Editing a minibinder against a Katanobacteria Nudix hydrolase domain-containing protein

This site asks a binder to satisfy different kinds of chemistry at once. Much of it is loop, with aromatic and aliphatic side chains lying among lysines, arginines and exposed backbone groups, so a partner has to cover greasy surface without stranding polar atoms. The target is a Nudix hydrolase domain-containing protein from Katanobacteria. Every structure and binding effect described here is a computational prediction, not a measurement.

Target sequence: MGLEESAGEKAMPDYYVVLPFVVVLVWNHEGDVLIGRHQKLERKPYPGFWDLPGGKMKPREKPEECARREILEELDVRLVKINLFDVYHHSEDLFGVRLPKNRIPSLGLCYTGDIIGVPMEAEQLDVHFATESELLGLIATMTPWTYHFLKKHFGW

The starting design has 63 residues and meets the target with two helices and a C-terminal tail: MTEEEREKEELKKKIRAQIKQLEEPAKEAKKSGNKLAYAELERPILILEALLESVDDDDFDLY

The two are predicted to dock like this:
């Protein structure tokens, strides 16, 4: 260990810790993007916001496994042709507000893929393929990572 | 009040201040008809307003 260890309690190394989550960007042949709204409890600062399908990674779960599992759980369809598109770091500084250090930031991984089957609503509301025009009208109520990934995808 | 309660109240004050700073640019974007700029400013306002309502929840998270 380092030179700073003392006779008292062992000094913990400084780690930067993030909670990983995965979202999936799927579009149809017309370019419409699969999106829905979370009916999450009010314990999150995104009540009723539009979100790409996805969820938190479980312990020992690889990101592609998470993408497949979440798509199956949320939409009852199979995800294939899974490729990394982009990452989003949700730091401790939210829109100029420094969050307390006991709030662990999130690292979002966005994968592209194709679905096999017809999506069914299981956890999200209003699941559909949205046109770019519709999505532009929804920006104010997109989660931060969904806006980040769609902005990159469409070039806004 | 406890230290935790004091920290939560300080956070609420910072959230309110940031919302206030975003409100005037958002009004100007709306008046100018710049729909994209307005939506990009309204989004953080709405998220910060929801966060303000969640500060007292010990297990709120950002995802």
């Amino acid at each position: 260990m380092g030179l700073e260890e003392s006779a008292g309690e062992k000094a913990m190394p400084d780690y930067y810790v993030v909670l990983p989550f995965v979202v999936v960007l799927v579009w149809n042949h017309e370019g419409d993007v699969l999106i829905g709204r979370h009916q999450k409890l009010e314990r999150k600062p995104y009540p009723g916001f539009w979100d790409l399908p996805g969820g938190k990674m479980k312990p020992r779960e690889k990101p592609e496994e998470c993408a497949r599992r979440e798509i199956l759980e949320e939409l009852d369809v199979r995800l294939v042709k899974i490729n990394l598109f982009d990452v989003y770091h949700h730091s401790e500084d939210l829109f100029g507000v420094r969050l307390p250090k006991n709030r662990i930031p999130s690292l979002g991984l966005c994968y592209t893929g194709d679905i096999i089957g017809v999506p069914m609503e299981a956890e999200q509301l209003d699941v559909h393929f949205a046109t770019e025009s519709e999505l532009l009208g929804l920006i104010a109520t997109m989660t931060p990572w969904t806006y980040h990934f769609l902005k990159k995808h469409f070039g806004w | 009040m406890t230290e935790e309660e004091r920290e939560k109240e300080e956070l609420k004050k910072k959230i309110r201040a940031q919302i206030k700073q975003l409100e005037e640019p958002a009004k100007e974007a709306k008046k100018s008809g710049n729909k994209l700029a307005y939506a990009e400013l309204e989004r953080p306002i709405l998220i910060l307003e929801a966060l303000l309502e969640s500060v007292d929840d010990d297990d709120f998270d950002l995802y």

Each edit is made in the binder, and each variant is built from the best design so far, initially this one.

1. Flag on phenylalanine in place of Gln18: a large predicted affinity loss. In the first helix, the glutamine hydrogen-bonds to the backbone of target Phe95 and rests against that residue and Val97. The variant has no reliable modelled pose. A phenyl ring cannot make that hydrogen bond, and its bulk may also crowd the target loop.

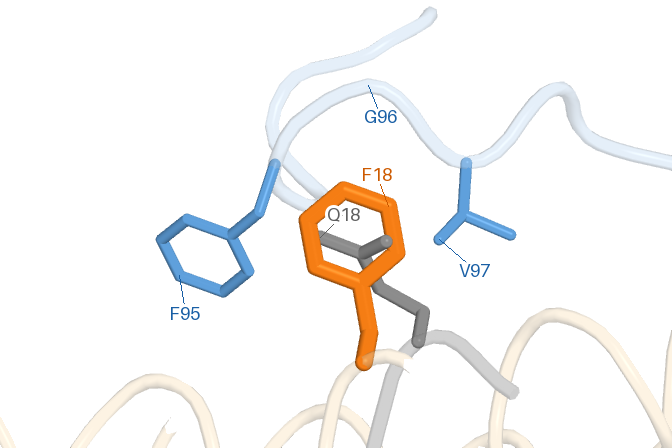
Phenylalanine (orange) in place of Gln18 (gray), with target Phe95, Gly96 and Val97 (blue). Dashes in these pictures mark polar contacts in a single prediction; a bond that most other predictions lack is treated as absent in the text.

2. The binder bearing alanine in place of Leu48 is predicted to stick far worse than the best design so far. This second-helix leucine covers target Phe95 and Val97, and without it no convincing complex emerges. A methyl group is probably too short to reach that hydrophobic patch.

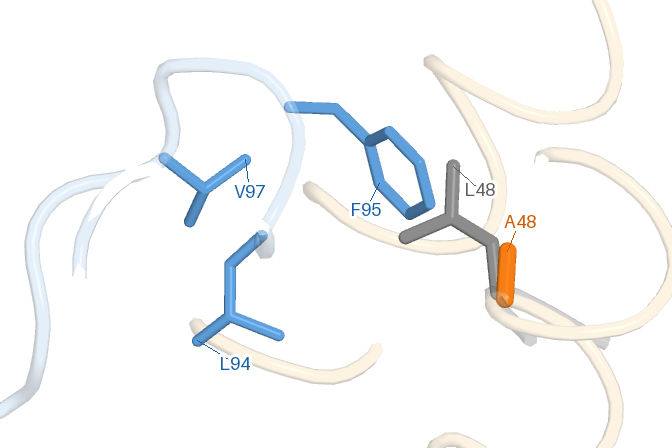
Alanine in place of Leu48, with target Leu94, Phe95 and Val97.

3. Versus the best design so far, the variant with isoleucine in place of Leu62 is predicted to be the weaker binder. This tail residue still touches target His90 and Leu99, but its backbone hydrogen bond moves from target Tyr46 to Ser106, and binder Ala50 loses target Pro45. Branching next to the backbone may reposition the tail even though hydrophobicity is preserved.

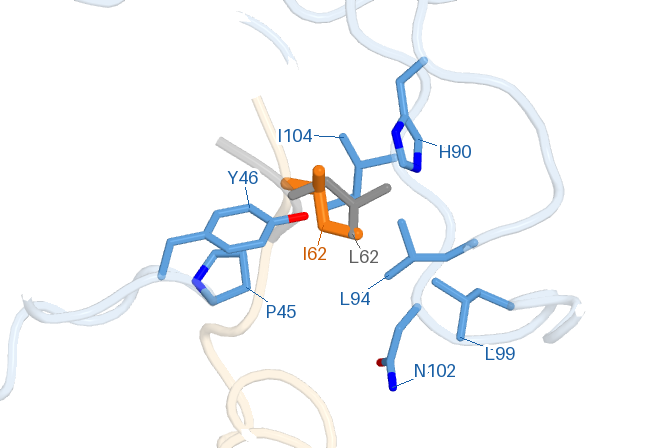
Isoleucine in place of Leu62, with target Tyr46, His90 and Leu99.

4. Given valine in place of Tyr63, the binder is predicted to bind worse. The terminal tyrosine lies against target Phe21, Gly55, Lys56 and Trp145, and hydrogen-bonds with target Lys44 and the Gly55 backbone. Valine keeps the aromatic neighbours and touches target Ser106, but loses the rest, while binder Leu62 releases target Tyr46. The pocket appears to favor a long side chain with a polar tip.

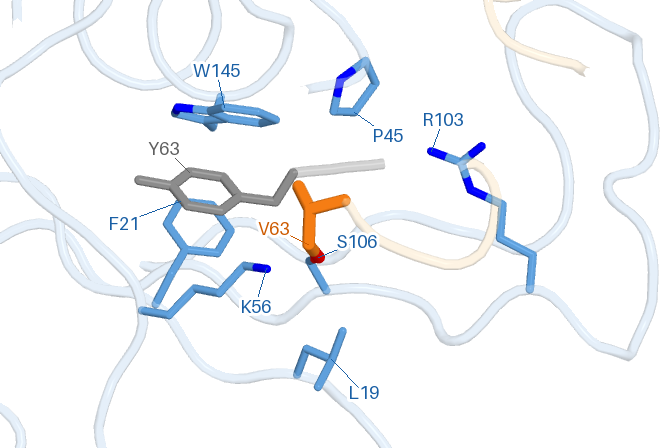
Valine in place of Tyr63, with target Phe21, Lys56, Ser106 and Trp145.

5. Annotation for isoleucine in place of Leu11 and valine in place of Ala39: predicted to be roughly affinity-neutral. On the first helix, Ile11 keeps target Pro100 and adds Leu99; on the second, Val39 keeps target Ile139. Elsewhere, binder Ala50 and Leu51 gain target Tyr46, while binder Glu40 loses target Tyr147. Gains and losses may cancel, and the starting design stays.

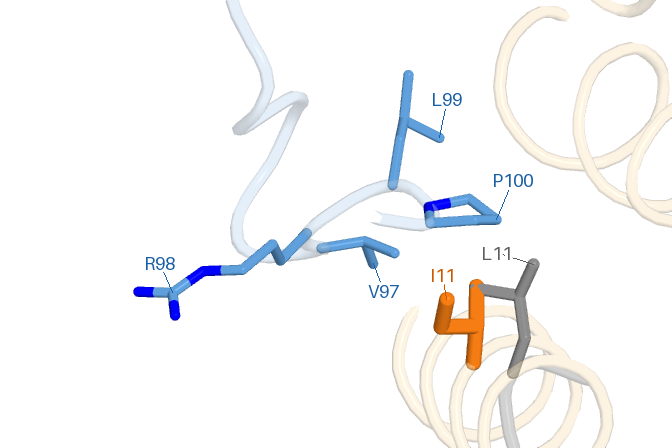
Isoleucine in place of Leu11, with target Leu99 and Pro100.

6. Flag on serine in place of Gln18 and arginine in place of Leu62: a predicted affinity loss. Serine preserves the hydrogen bond to the target Phe95 backbone but gives up the surrounding nonpolar contact. Arginine finds no lasting partner, abandoning target Tyr46, His90 and Leu99. Either edit could be responsible, since each uncovers hydrophobic surface.

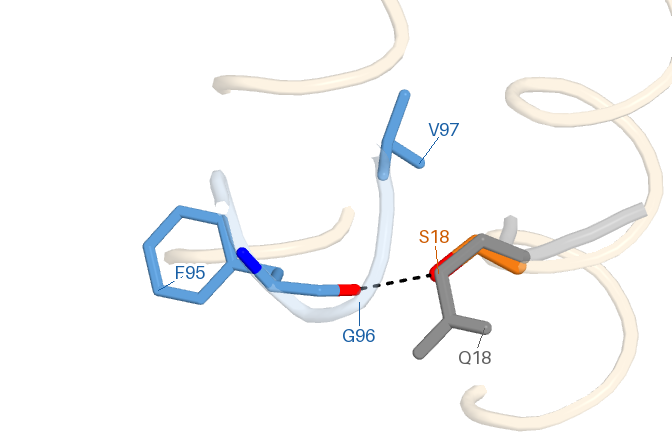
Serine in place of Gln18, with target Phe95, Gly96 and Val97.

7. The binder bearing glutamate in place of Arg43 and tyrosine in place of Ala50 is expected to stick much less well. On the second helix, Arg43 lies along target Phe95, Ala140 and Tyr147, and Ala50 meets target Pro45 and Pro47. The variant cannot be placed with confidence. A carboxylate on nonpolar surface and a large ring against the prolines are both plausible causes.

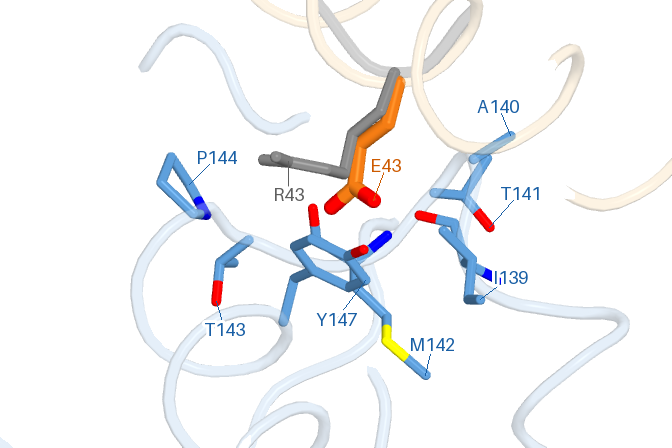
Glutamate in place of Arg43, with the variant laid onto the earlier design's pose beside target Ala140, Pro144 and Tyr147.

8. Versus the best design so far, the variant with methionine in place of Leu48 and valine in place of Leu62 is modelled as much the weaker binder. Its position on the target is uncertain. Flexible methionine may fit target Phe95 and Val97 less snugly, and valine branches like the earlier isoleucine at 62, but their effects cannot be separated.

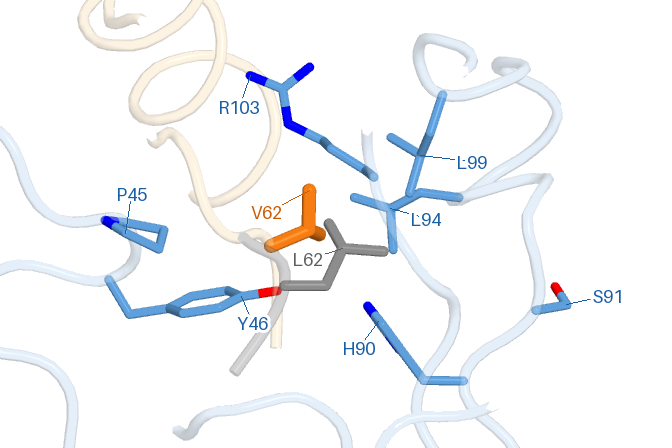
Valine in place of Leu62, with target Tyr46, His90 and Leu99.

9. Given asparagine in place of Asp59, the binder is expected to bind worse. The tail's aspartate forms a salt bridge with target Arg43, which the neutral amide only grazes. Binder Leu62 also loses its backbone bond to target Tyr46. Because the side chains are nearly the same size, charge is the likely difference.

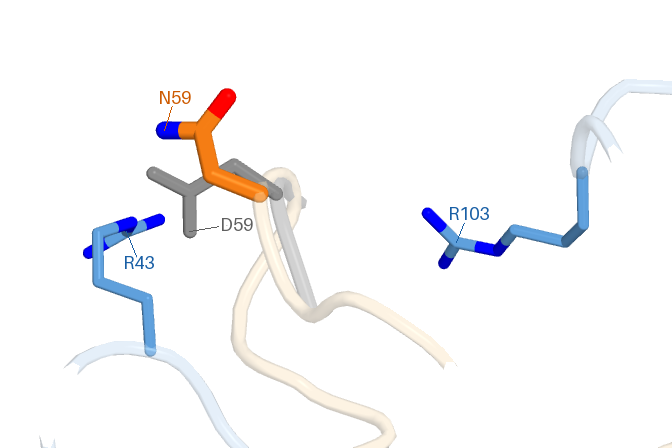
Asparagine in place of Asp59, with target Arg43 and Arg103.

10. Annotation for histidine in place of Asp59 and glutamate in place of Asp61: predicted to be affinity-reducing. Histidine makes only glancing contact with target Arg43. Glutamate keeps the salt bridge to target Lys56 but not the one to Lys44. Losing the charge at 59 could be sufficient, given the previous variant, though the edit at 61 may contribute.

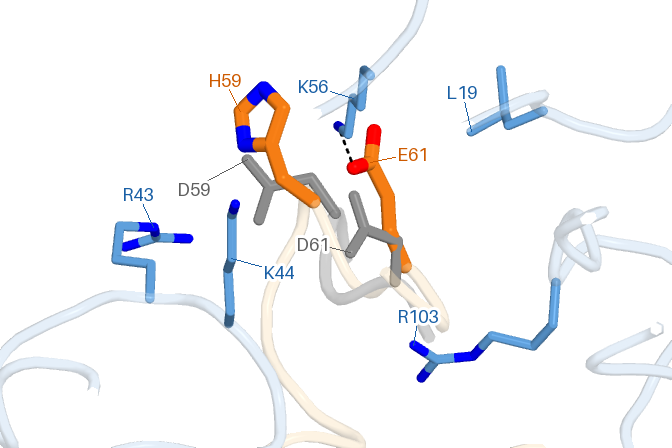
Histidine in place of Asp59 and glutamate in place of Asp61, with target Arg43, Lys44 and Lys56.

11. Flag on proline in place of Leu11 and glutamine in place of Leu51: a large predicted affinity loss. Leu11 touches target Pro100, whereas Leu51, on the second helix, only brushes target Pro45, Leu94 and Leu99. No dependable pose results. Proline may disrupt the first helix, or glutamine may sit poorly among nonpolar neighbours.

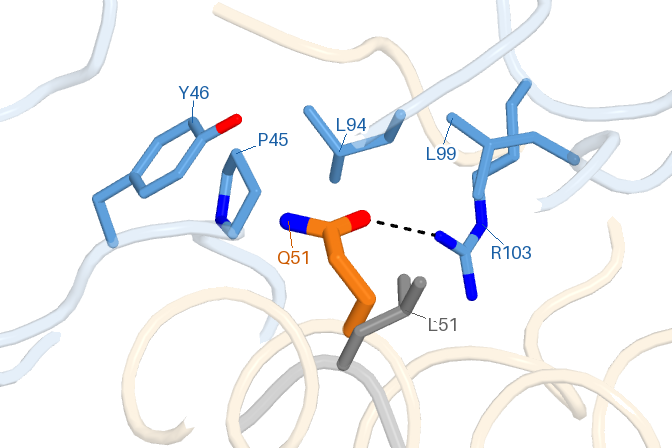
Glutamine in place of Leu51, with target Pro45, Leu94 and Leu99.

12. The binder bearing tyrosine in place of Phe60 and methionine in place of Tyr63 is predicted to stick less well. In the tail, Tyr60 touches target Pro45 and Arg103 but lacks the backbone bond to Arg103. Methionine retains target Phe21 and Trp145 while losing Lys44, Gly55 and Lys56. The resemblance to valine at 63 suggests that the missing tyrosine matters, without isolating it.

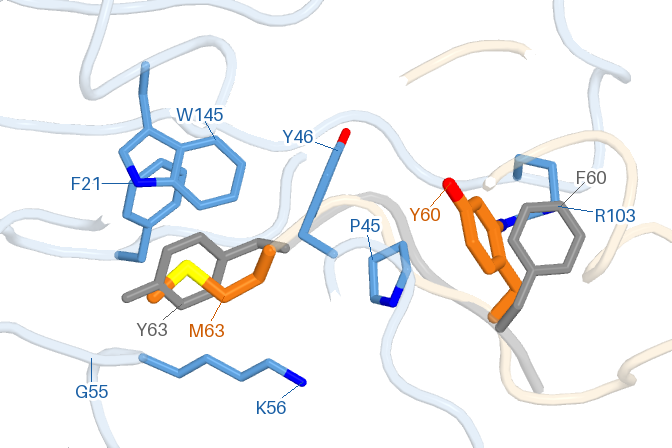
Tyrosine in place of Phe60 and methionine in place of Tyr63, with target Phe21, Pro45, Arg103 and Trp145.

13. Versus the best design so far, the variant with tyrosine in place of Phe60 and arginine in place of Leu62 is computed to be the weaker binder. Tyr60 behaves as before. This time arginine reaches target Phe21 and Trp145 and forms a salt bridge with target Asp51, leaving Tyr46, His90 and Leu99. The new ion pair apparently does not repay what the edits together give up.

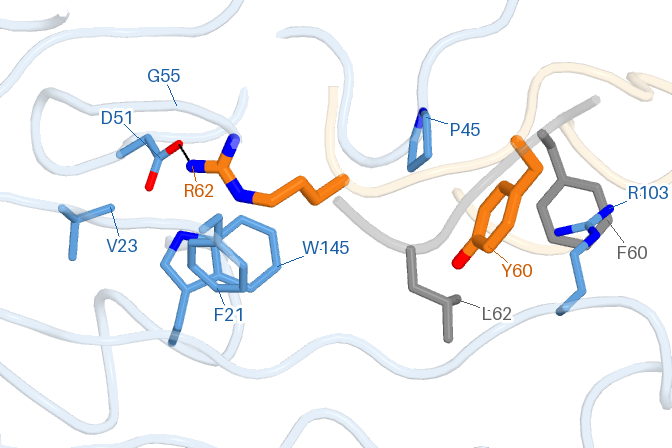
Tyrosine in place of Phe60 and arginine in place of Leu62, with target Phe21, Asp51, Arg103 and Trp145.

14. Given asparagine in place of Ala50, the binder is predicted to bind better. Asparagine keeps alanine's contact with target Pro45 and Pro47 and adds a hydrogen bond to the Pro45 backbone. Binder Leu62 also gains target Pro45 and a backbone bond to His90. A compact amide seems to satisfy an available carbonyl without crowding the loop. This variant becomes the best design so far.

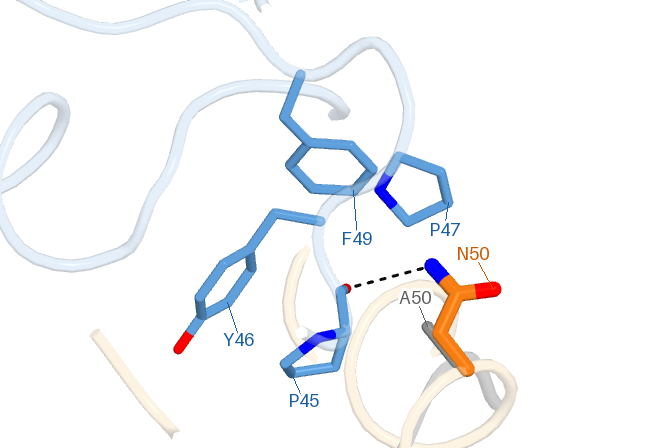
Asparagine in place of Ala50, with target Pro45 and Pro47.

15. Annotation for glutamate in place of Ile47: predicted to be strongly affinity-reducing. This second-helix isoleucine nestles among target Pro45, Tyr46, Phe49, Phe95 and Pro144. Glutamate hydrogen-bonds to Tyr46 but loses Pro45 and Phe49, and binder Asn50 lets go of Pro45 too. Burying a carboxylate here probably costs much more than the new bond returns.

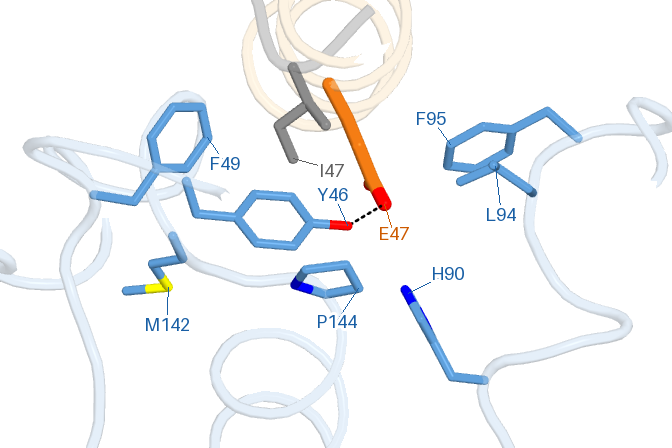
Glutamate in place of Ile47, with target Tyr46, Phe49, Phe95 and Pro144.

16. Flag on phenylalanine in place of Ile15: an expected affinity loss. Either side chain reaches target Val97 from the first helix, so the local contact does not explain the result. In the tail, binder Leu62 loses target Pro45 and His90, and binder Tyr63 loses its bond to target Gly55. The larger ring may shift how the whole binder sits.

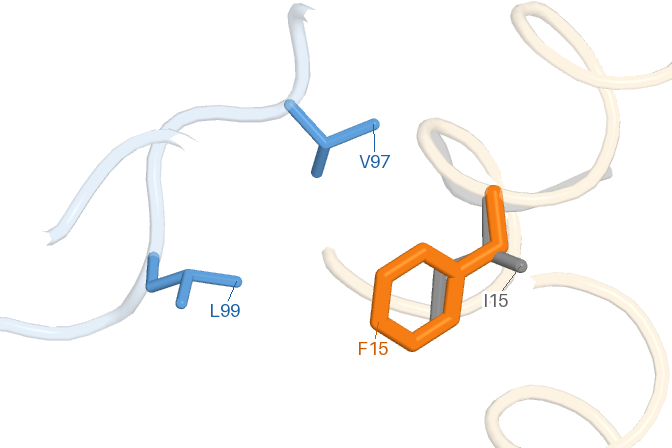
Phenylalanine in place of Ile15, with target Val97 and Leu99.

17. The binder bearing methionine in place of Arg43 and glutamine in place of Pro44 is predicted to stick better. Methionine keeps target Ala140 and Tyr147, trading Phe95 and Met142 for Pro144. Glutamine touches target Phe95, as proline does, and binder Leu36 and Leu46 gain target Trp156 and Phe49, respectively. An uncharged chain may suit this nonpolar surface, and removing proline may regularize the second helix. Neither edit is tested alone, and both are carried forward.

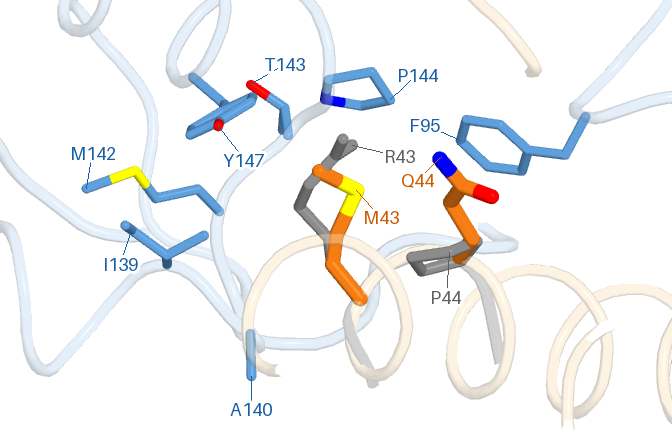
Methionine in place of Arg43 and glutamine in place of Pro44, with target Phe95, Ala140, Pro144 and Tyr147.

18. Versus the best design so far, the variant with isoleucine in place of Phe60 is predicted to be about as good a binder. Phenylalanine lies against target Lys44 and Arg103, with a backbone bond to the latter; isoleucine merely skims Lys44. New salt bridges, from binder Asp59 to target Lys44 and binder Asp61 to target Arg43, may compensate. The edit is not kept.

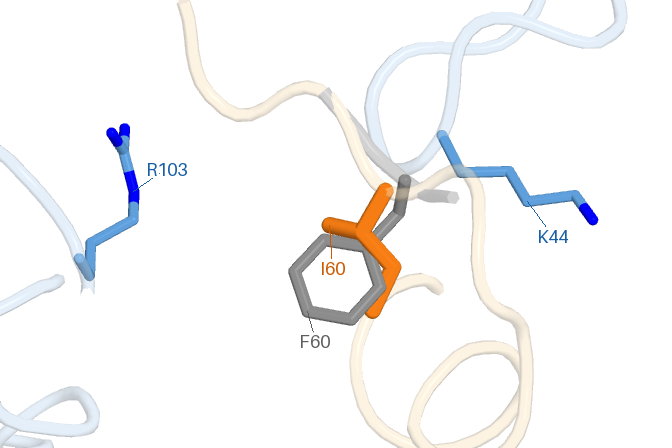
Isoleucine in place of Phe60, with target Lys44 and Arg103.

19. Given lysine in place of Asp61, the binder is expected to bind about as well. Aspartate has a salt bridge to target Lys56 and a backbone bond to Lys44, whereas lysine hardly reaches target Pro100 and Asn102. Binder Phe60 loses target Lys44 and its backbone bond to Arg103, while binder Tyr63 gains a backbone bond to target Asn102. The tail seems to rearrange, though the contacts do not fully explain why charge reversal is tolerated. The edit is not kept.

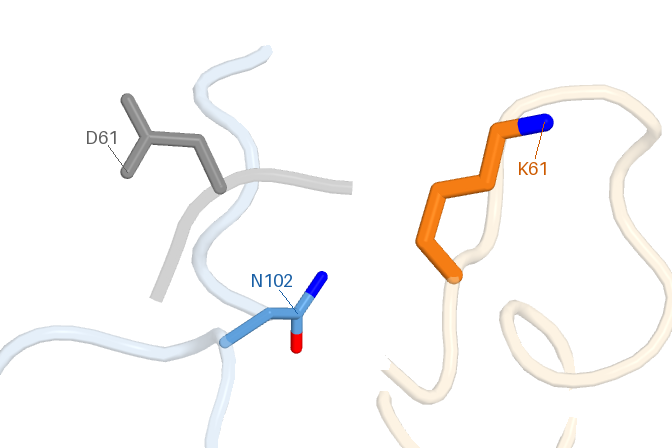
Lysine in place of Asp61, with the old binder laid onto the new pose beside target Asn102.

The overall best is variant 17, which carries Met43, Gln44 and Asn50. It has a confidently modelled interface and is predicted to bind far better than the starting design.

Final sequence: MTEEEREKEELKKKIRAQIKQLEEPAKEAKKSGNKLAYAELEMQILILENLLESVDDDDFDLY

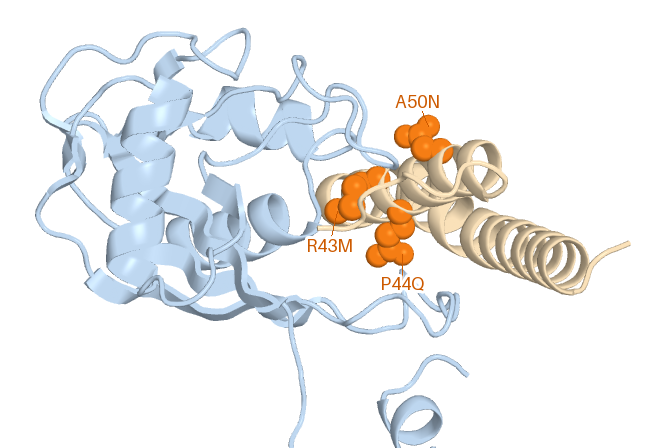
The final complex, with the target pale blue, the binder pale orange and side chains that differ from the start as orange spheres.

The predictions favor a hydrophobic centre bordered by well-placed polar groups. Binder Ile47 fills the cluster around target Tyr46, Phe49 and Phe95, while binder Leu48 and Ile15 cover the target's Phe95–Val97 loop. Beside them, binder Gln18 and Asn50 offer amides to the backbone of target Phe95 and Pro45. Methionine at 43 and glutamine at 44 are favored as a pair.

In the tail, the predictions favor a negative charge at 59 for target Arg43, leucine at 62 near target Leu99, and tyrosine at 63 between target Phe21, Gly55 and Trp145. Positions 60 and 61 appear more forgiving. The edits to avoid are a charge at 47, a truncated side chain at 48, phenylalanine at 15 or 18, branching next to the backbone at 62, and loss of the acid at 59 or the tyrosine at 63.